Nanobody substitutions against an MmcQ/YjbR family protein

The target is an MmcQ/YjbR family DNA-binding protein from Pseudomonadota.

Target sequence: MVAASKGITPHQVEALCGHWPGVTRDIKWGAELVFSVGSKMFVVMPVDGGRIAFKVEDDRFLELTDQPGIIASPYLARARWVSVVEPQRFTAKELSEHIRTAYGLVRARLTKKLQAELGEWPLPKEKHE

Starting nanobody: QVQLAESGGGLVQAGGSLRLSCAASGRTLNELAVGWFRQAPGKERDFVAGIFGLFGSTYYADSVKGRFTITRDNYKNTLYLQMDSLKPEDTAVYYCKGAFFDMDSDTLEEVWGQGTLVTVSS

Predicted structure:
């Protein structure tokens, strides 16, 4: 078995979420990679990698911020964002699952019209082979 | 409602130094992101330096690394840009920018200052 990788790179985040319905990518302030859906951000990380921040469920916020290496995001705690400040404590798979959840949470806050325009989420499994 | 006011621009000889200040009113500068951009004549507005509070990170454009230093004094609610070893290509209008998060909309609200002119003569 291939050993689980630790942390997640900007390239991996792009590959993970860049094609999800309605996702836009931006580099803010010359240094911060931001992915958004419907103009609302769901994941942010430095372009040089390492740390990463994303929206989490209300009922998981305290659990997650109690873990070593995860803190309530500065300025975003009321919006239930967490910052992974020690990403090497987590696998890329775990972080990818958090990013997927963040997208779903933010997408669900968009208008019903926009959600319908984006199509299904989670994406249906590929039908042809 | 948030206002940013830059000061400290002027004329300086190549190799000289200037310190720009950006005073904030209406909100505190301990927002999600604060930084400096510049616009040379006939050019687009380019990023210079920033503090992104989400990770506590400070960033610099490659063209200013080692010469410019950004600092923030939260007590005085003021952002600074120390510019050393100035070159004629640093001539530009320098703008302060701030961003704060609107938790109801999950969006950033961005505010620009009016700018301060820096001219570096050769």

The target site combines exposed loop residues such as Trp29, Tyr75 and Leu76, strands carrying Glu32, Lys40, Met41 and Val44, and helical residues Arg78, Ala79 and Arg109. Numbering runs sequentially along each chain, without an antibody scheme. All structures and effects on binding here come from computation, not experiment. Each variant is compared with its parent, the best design so far.

Problem. Binder Asn30 touches target Tyr75, while Phe55 lies against target Glu32, Val44 to Pro46 and Arg51 to Ala53. In which direction do aspartate in place of Asn30 and glutamine in place of Phe55 push predicted binding?

Solution. Steeply downward. No reliable complex emerges, and the parent stays. Losing a broad aromatic contact is a plausible cause, though the new charge may also matter.

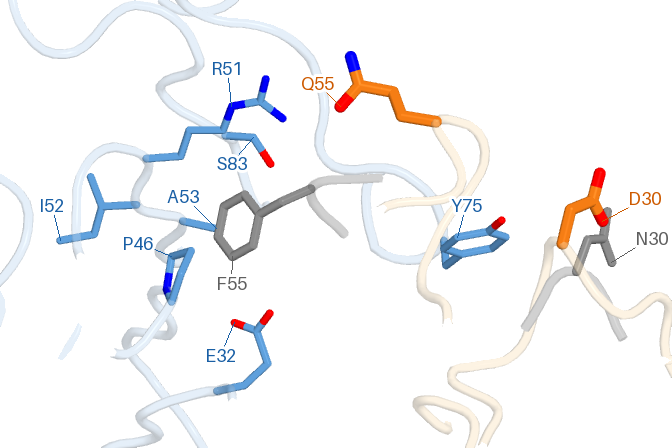
Gln55 and Asp30 laid onto the parent's pose near target Pro46, Arg51 and Tyr75, with old side chains gray, new ones orange and target residues blue. Here and below, any dashes link polar atoms that lie close in one sampled model; only those that persist from model to model count as bonds in the text.

Problem. Binder Tyr59 touches target Ala31 and hydrogen-bonds to Glu32; binder Glu110 grazes target Lys28 and Trp29. With valine in place of Tyr59 and threonine in place of Glu110, would the modelled complex be more or less stable?

Solution. Much less stable, so neither is kept. The binder's placement becomes uncertain. Valine cannot supply tyrosine's hydrogen bond, which may contribute.

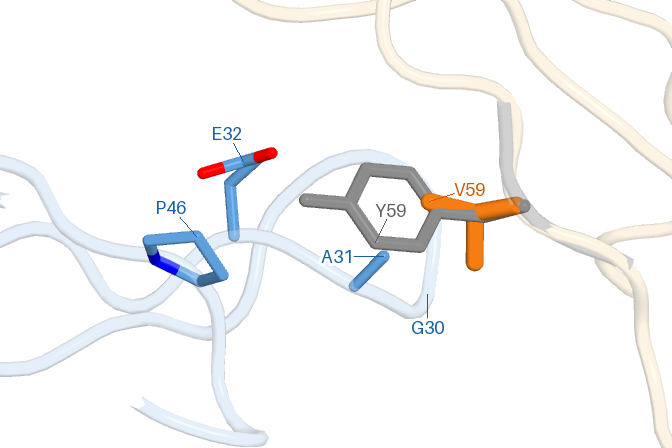
Valine in place of Tyr59, laid onto the parent's pose near target Ala31 and Glu32.

Problem. Binder Phe100 has no consistent target contact, and the backbone of Ser105 hydrogen-bonds to target Lys40. How do tyrosine in place of Phe100 and threonine in place of Ser105 alter recognition of the target?

Solution. Predicted recognition worsens greatly, and the parent stays. No dependable pose is found, and the old contacts do not explain why such conservative changes cost so much.

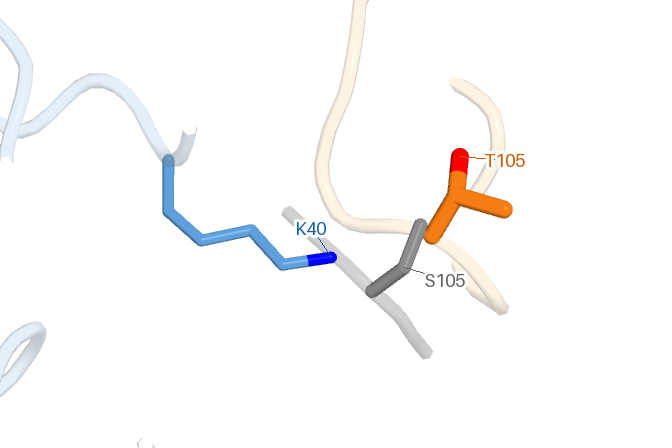
Threonine in place of Ser105, with target Lys40.

Problem. Binder Asp104 only brushes target Arg109, as Glu110 does target Lys28 and Trp29. So if I introduce valine in place of Asp104 and tyrosine in place of Glu110, does predicted binding go down?

Solution. Yes, it drops sharply, and both are discarded. The variant cannot be placed with confidence. Removing acidic groups near basic target residues may sacrifice attraction that needs little direct contact.

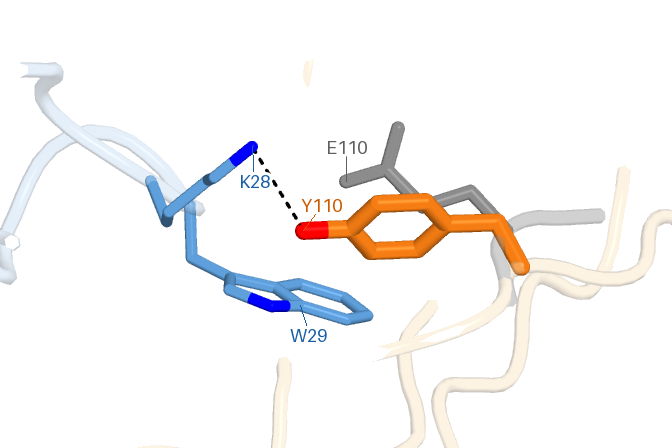
Tyrosine in place of Glu110, with target Lys28 and Trp29.

Problem. Binder Gly53 skims target Pro74 and Tyr75, and Ala99 rests on target Trp29. In which direction do arginine in place of Gly53 and glycine in place of Ala99 push computed binding?

Solution. Upward, and this variant becomes the parent. Arg53 lies against target Tyr75 and hydrogen-bonds to it, while Gly99 hardly reaches Trp29. The added contact probably drives the gain, although neither substitution is tested alone.

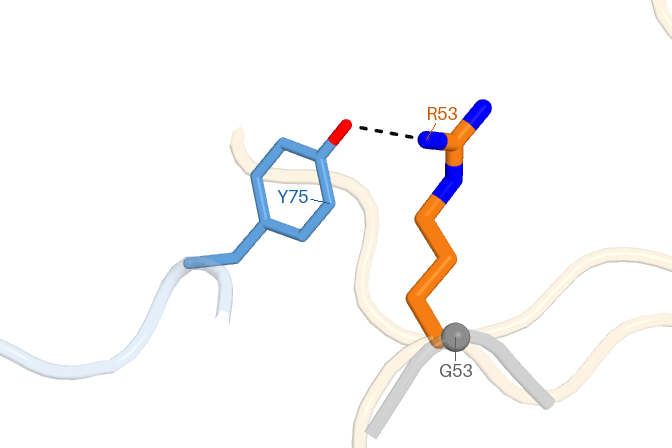
Arginine in place of Gly53, with target Tyr75.

Problem. Binder Leu54 contacts target Val44, Ala53, Ser73 and Leu76; binder Phe101 contacts target Met41, Leu76 and Ala79. With valine in place of Leu54 and tryptophan in place of Phe101, would the predicted complex be more or less stable?

Solution. More stable, and both carry forward. Val54 retains only Leu76, while Trp101 keeps the old ring's partners. Binder Leu32 gains target Tyr75, and Asp106 leaves target Lys40. The larger ring may cover its hydrophobic patch better, but the contacts do not settle this.

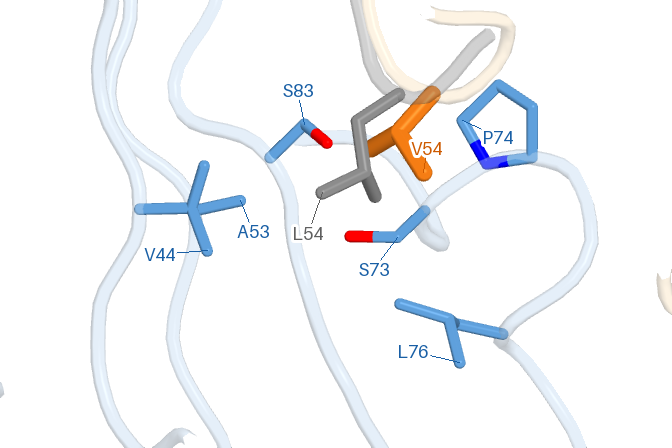
Valine in place of Leu54, with target Val44, Ala53, Ser73 and Leu76.

Problem. Binder Val34 and Gly99 both graze target Trp29. How do glutamine in place of Val34 and valine in place of Gly99 alter modelled recognition?

Solution. Recognition worsens greatly, so the parent stays. Gln34 still grazes Trp29 and Val99 reaches target Met41, but binder Leu32, Phe47 and Val54 lose target Tyr75, Gly30 and Leu76, respectively. These scattered losses suggest that the binder shifts on the site.

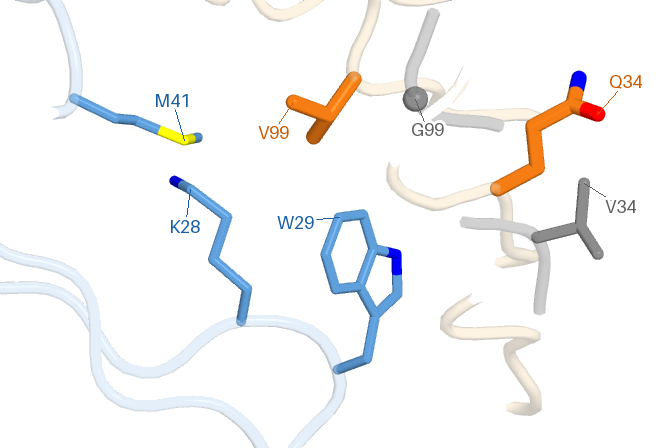
Valine in place of Gly99 and glutamine in place of Val34, with target Trp29 and Met41.

Problem. Binder Arg53 hydrogen-bonds to target Tyr75, and Asp106 forms salt bridges with target Lys55 and Arg109. So if I introduce lysine in place of Arg53 and asparagine in place of Asp106, does expected binding go down?

Solution. Yes, it drops steeply, and neither is kept. Lys53 touches Tyr75 without the hydrogen bond, and neutral Asn106 meets target Lys40 with no salt bridges. Either loss could account for the decline.

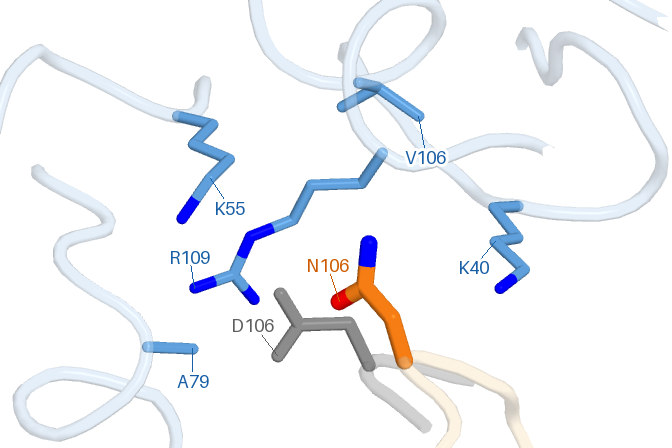
Asparagine in place of Asp106, with target Lys40, Lys55 and Arg109.

Problem. Binder Val34 scarcely meets target Trp29, while Met103 rests against target Arg78 and Ala79. In which direction do methionine in place of Val34 and phenylalanine in place of Met103 push predicted binding?

Solution. Upward, giving a new parent. Phe103 keeps the same partners, and Met34 makes no lasting target contact. A rigid ring may suit this helical surface, or Met34 may help from within the nanobody.

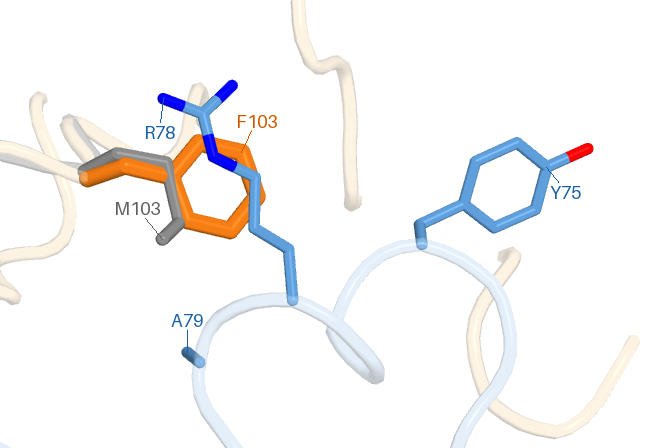
Phenylalanine in place of Met103, with target Arg78 and Ala79.

Problem. Binder Val54 touches target Leu76, and Phe55 covers the target patch around Val44 and Ile52. With serine in place of Val54 and leucine in place of Phe55, would the computed complex be more or less stable?

Solution. Far less stable, and the parent stays. No trustworthy arrangement is found. Both substitutions shrink the nonpolar surface of CDR2, the binder's second recognition loop, which probably weakens its packing.

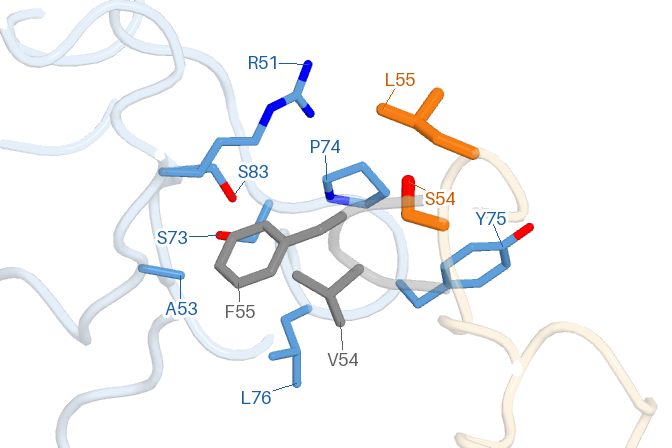
Leu55 and Ser54 laid onto the parent's pose near target Arg51, Ala53 and Leu76.

Problem. Binder Phe52 contacts target Trp29, Glu32 and Val44, next to the patch under binder Phe55. How do histidine in place of Phe52 and tryptophan in place of Phe55 alter predicted recognition?

Solution. Recognition worsens severely, and both are dropped. The pose is too uncertain to read contacts. Histidine may be too polar or tryptophan too bulky; keeping aromatic rings is apparently not enough.

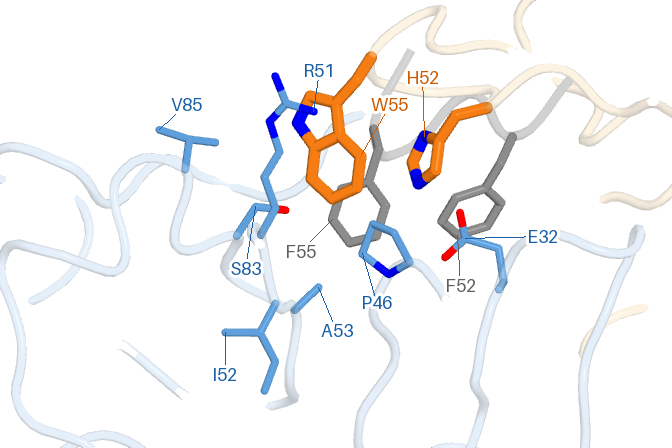
Tryptophan in place of Phe55 and histidine in place of Phe52, with target Glu32, Pro46 and Ile52.

Problem. Binder Gly99 brushes target Trp29, and Phe103 lies on target Arg78 and Ala79. So if I introduce leucine in place of Gly99 and arginine in place of Phe103, does modelled binding go down?

Solution. No, it holds about steady, and the parent is retained. Leu99 packs against target Trp29 and Met41, while Arg103 brings positive charge near target Arg78. Among other shifts, binder Ser105 loses its hydrogen bond to target Lys40. Gains and losses may cancel.

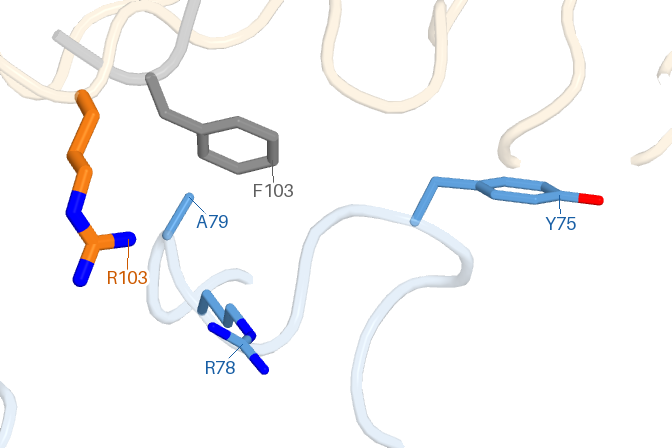
Arginine in place of Phe103, with target Arg78 and Ala79.

Problem. Binder Arg53 hydrogen-bonds to target Tyr75, while Phe103 covers target Arg78 and Ala79. In which direction do asparagine in place of Arg53 and proline in place of Phe103 push expected binding?

Solution. Downward, so neither carries forward. Asn53 touches Tyr75 without a hydrogen bond, and Pro103 has no consistent partner. Binder Asn30 also loses its bond to the Tyr75 backbone. A looser hold on this target loop and helix is the likely cause.

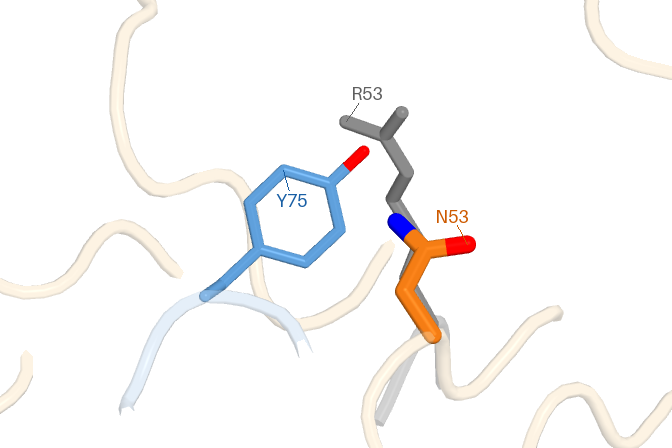
Asparagine in place of Arg53, with target Tyr75.

Problem. Binder Phe52 meets target Trp29, Glu32 and Val44; binder Leu108 meets target Lys28, Trp29 and Met41. With isoleucine in place of Phe52 and phenylalanine in place of Leu108, would the modelled complex be more or less stable?

Solution. Much less stable, and the parent stays. Ile52 loses Val44 and Phe108 loses Trp29, although binder Phe37 and Lys97 now reach that tryptophan. Both positions remain hydrophobic, so shape seems to matter.

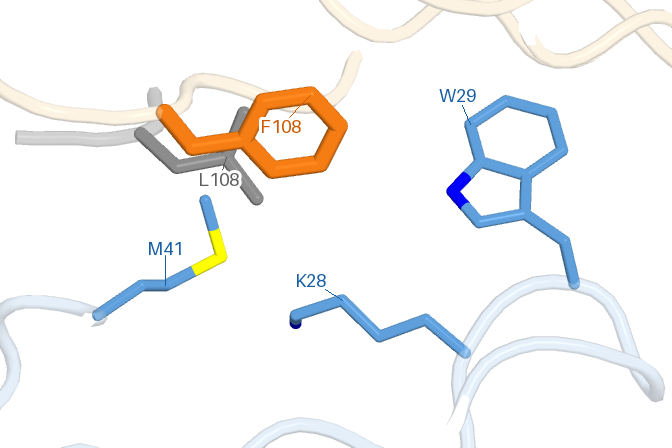
Phenylalanine in place of Leu108, with target Lys28, Trp29 and Met41.

Problem. Binder Asn30 hydrogen-bonds to the backbone of target Tyr75, and Asp106 pairs with target Lys55 and Arg109. How do leucine in place of Asn30 and tyrosine in place of Asp106 alter computed recognition?

Solution. Recognition worsens greatly, and neither is kept. Leu30 touches Tyr75, and Tyr106 rests on target Ala79 and Arg109. This packing apparently cannot replace the hydrogen bond and salt bridges.

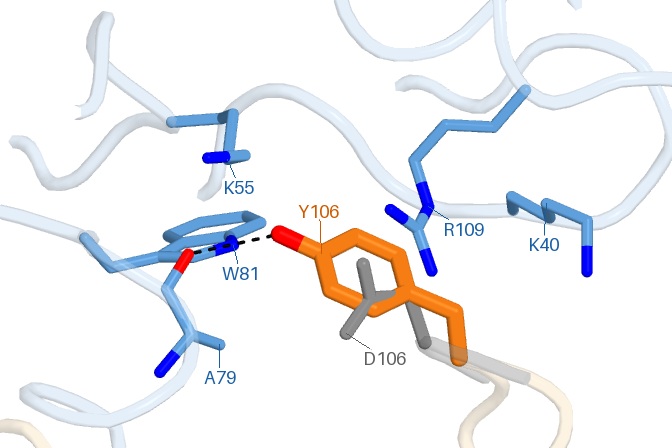
Tyrosine in place of Asp106, with target Lys55, Ala79 and Arg109.

The best design overall carries Met34, Arg53, Val54, Gly99, Trp101 and Phe103. It is predicted to bind far better than the start, with a confidently modelled interface.

Final sequence: QVQLAESGGGLVQAGGSLRLSCAASGRTLNELAMGWFRQAPGKERDFVAGIFRVFGSTYYADSVKGRFTITRDNYKNTLYLQMDSLKPEDTAVYYCKGGFWDFDSDTLEEVWGQGTLVTVSS

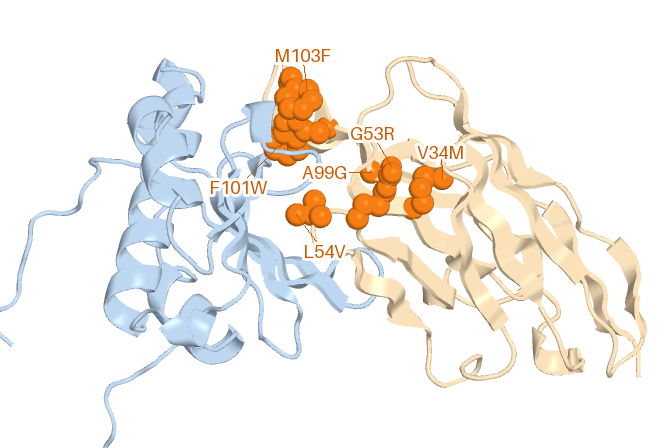
The final complex, with the target pale blue, the binder pale orange and side chains that differ from the start as orange spheres.

Against this target, the predictions favor closely fitted hydrophobic groups on the binder: Phe52 and Phe55 on the strands around target Val44, Val54 and Trp101 at target Leu76, Phe103 on target Arg78 and Ala79, and Leu108 beside target Trp29. Around these, they favor hydrogen bonds from binder Asn30 and Arg53 to target Tyr75, and from binder Tyr59 to target Glu32. They also favor acidic side chains, with Asp106 facing target Lys55 and Arg109, and Glu110 facing target Lys28.

The changes to avoid, on these predictions, are neutralising those acids, removing those hydrogen bonds and reshaping the CDR2 phenylalanines. Binder position 99 follows no simple size rule. Because every variant pairs substitutions, each single-position preference remains an inference.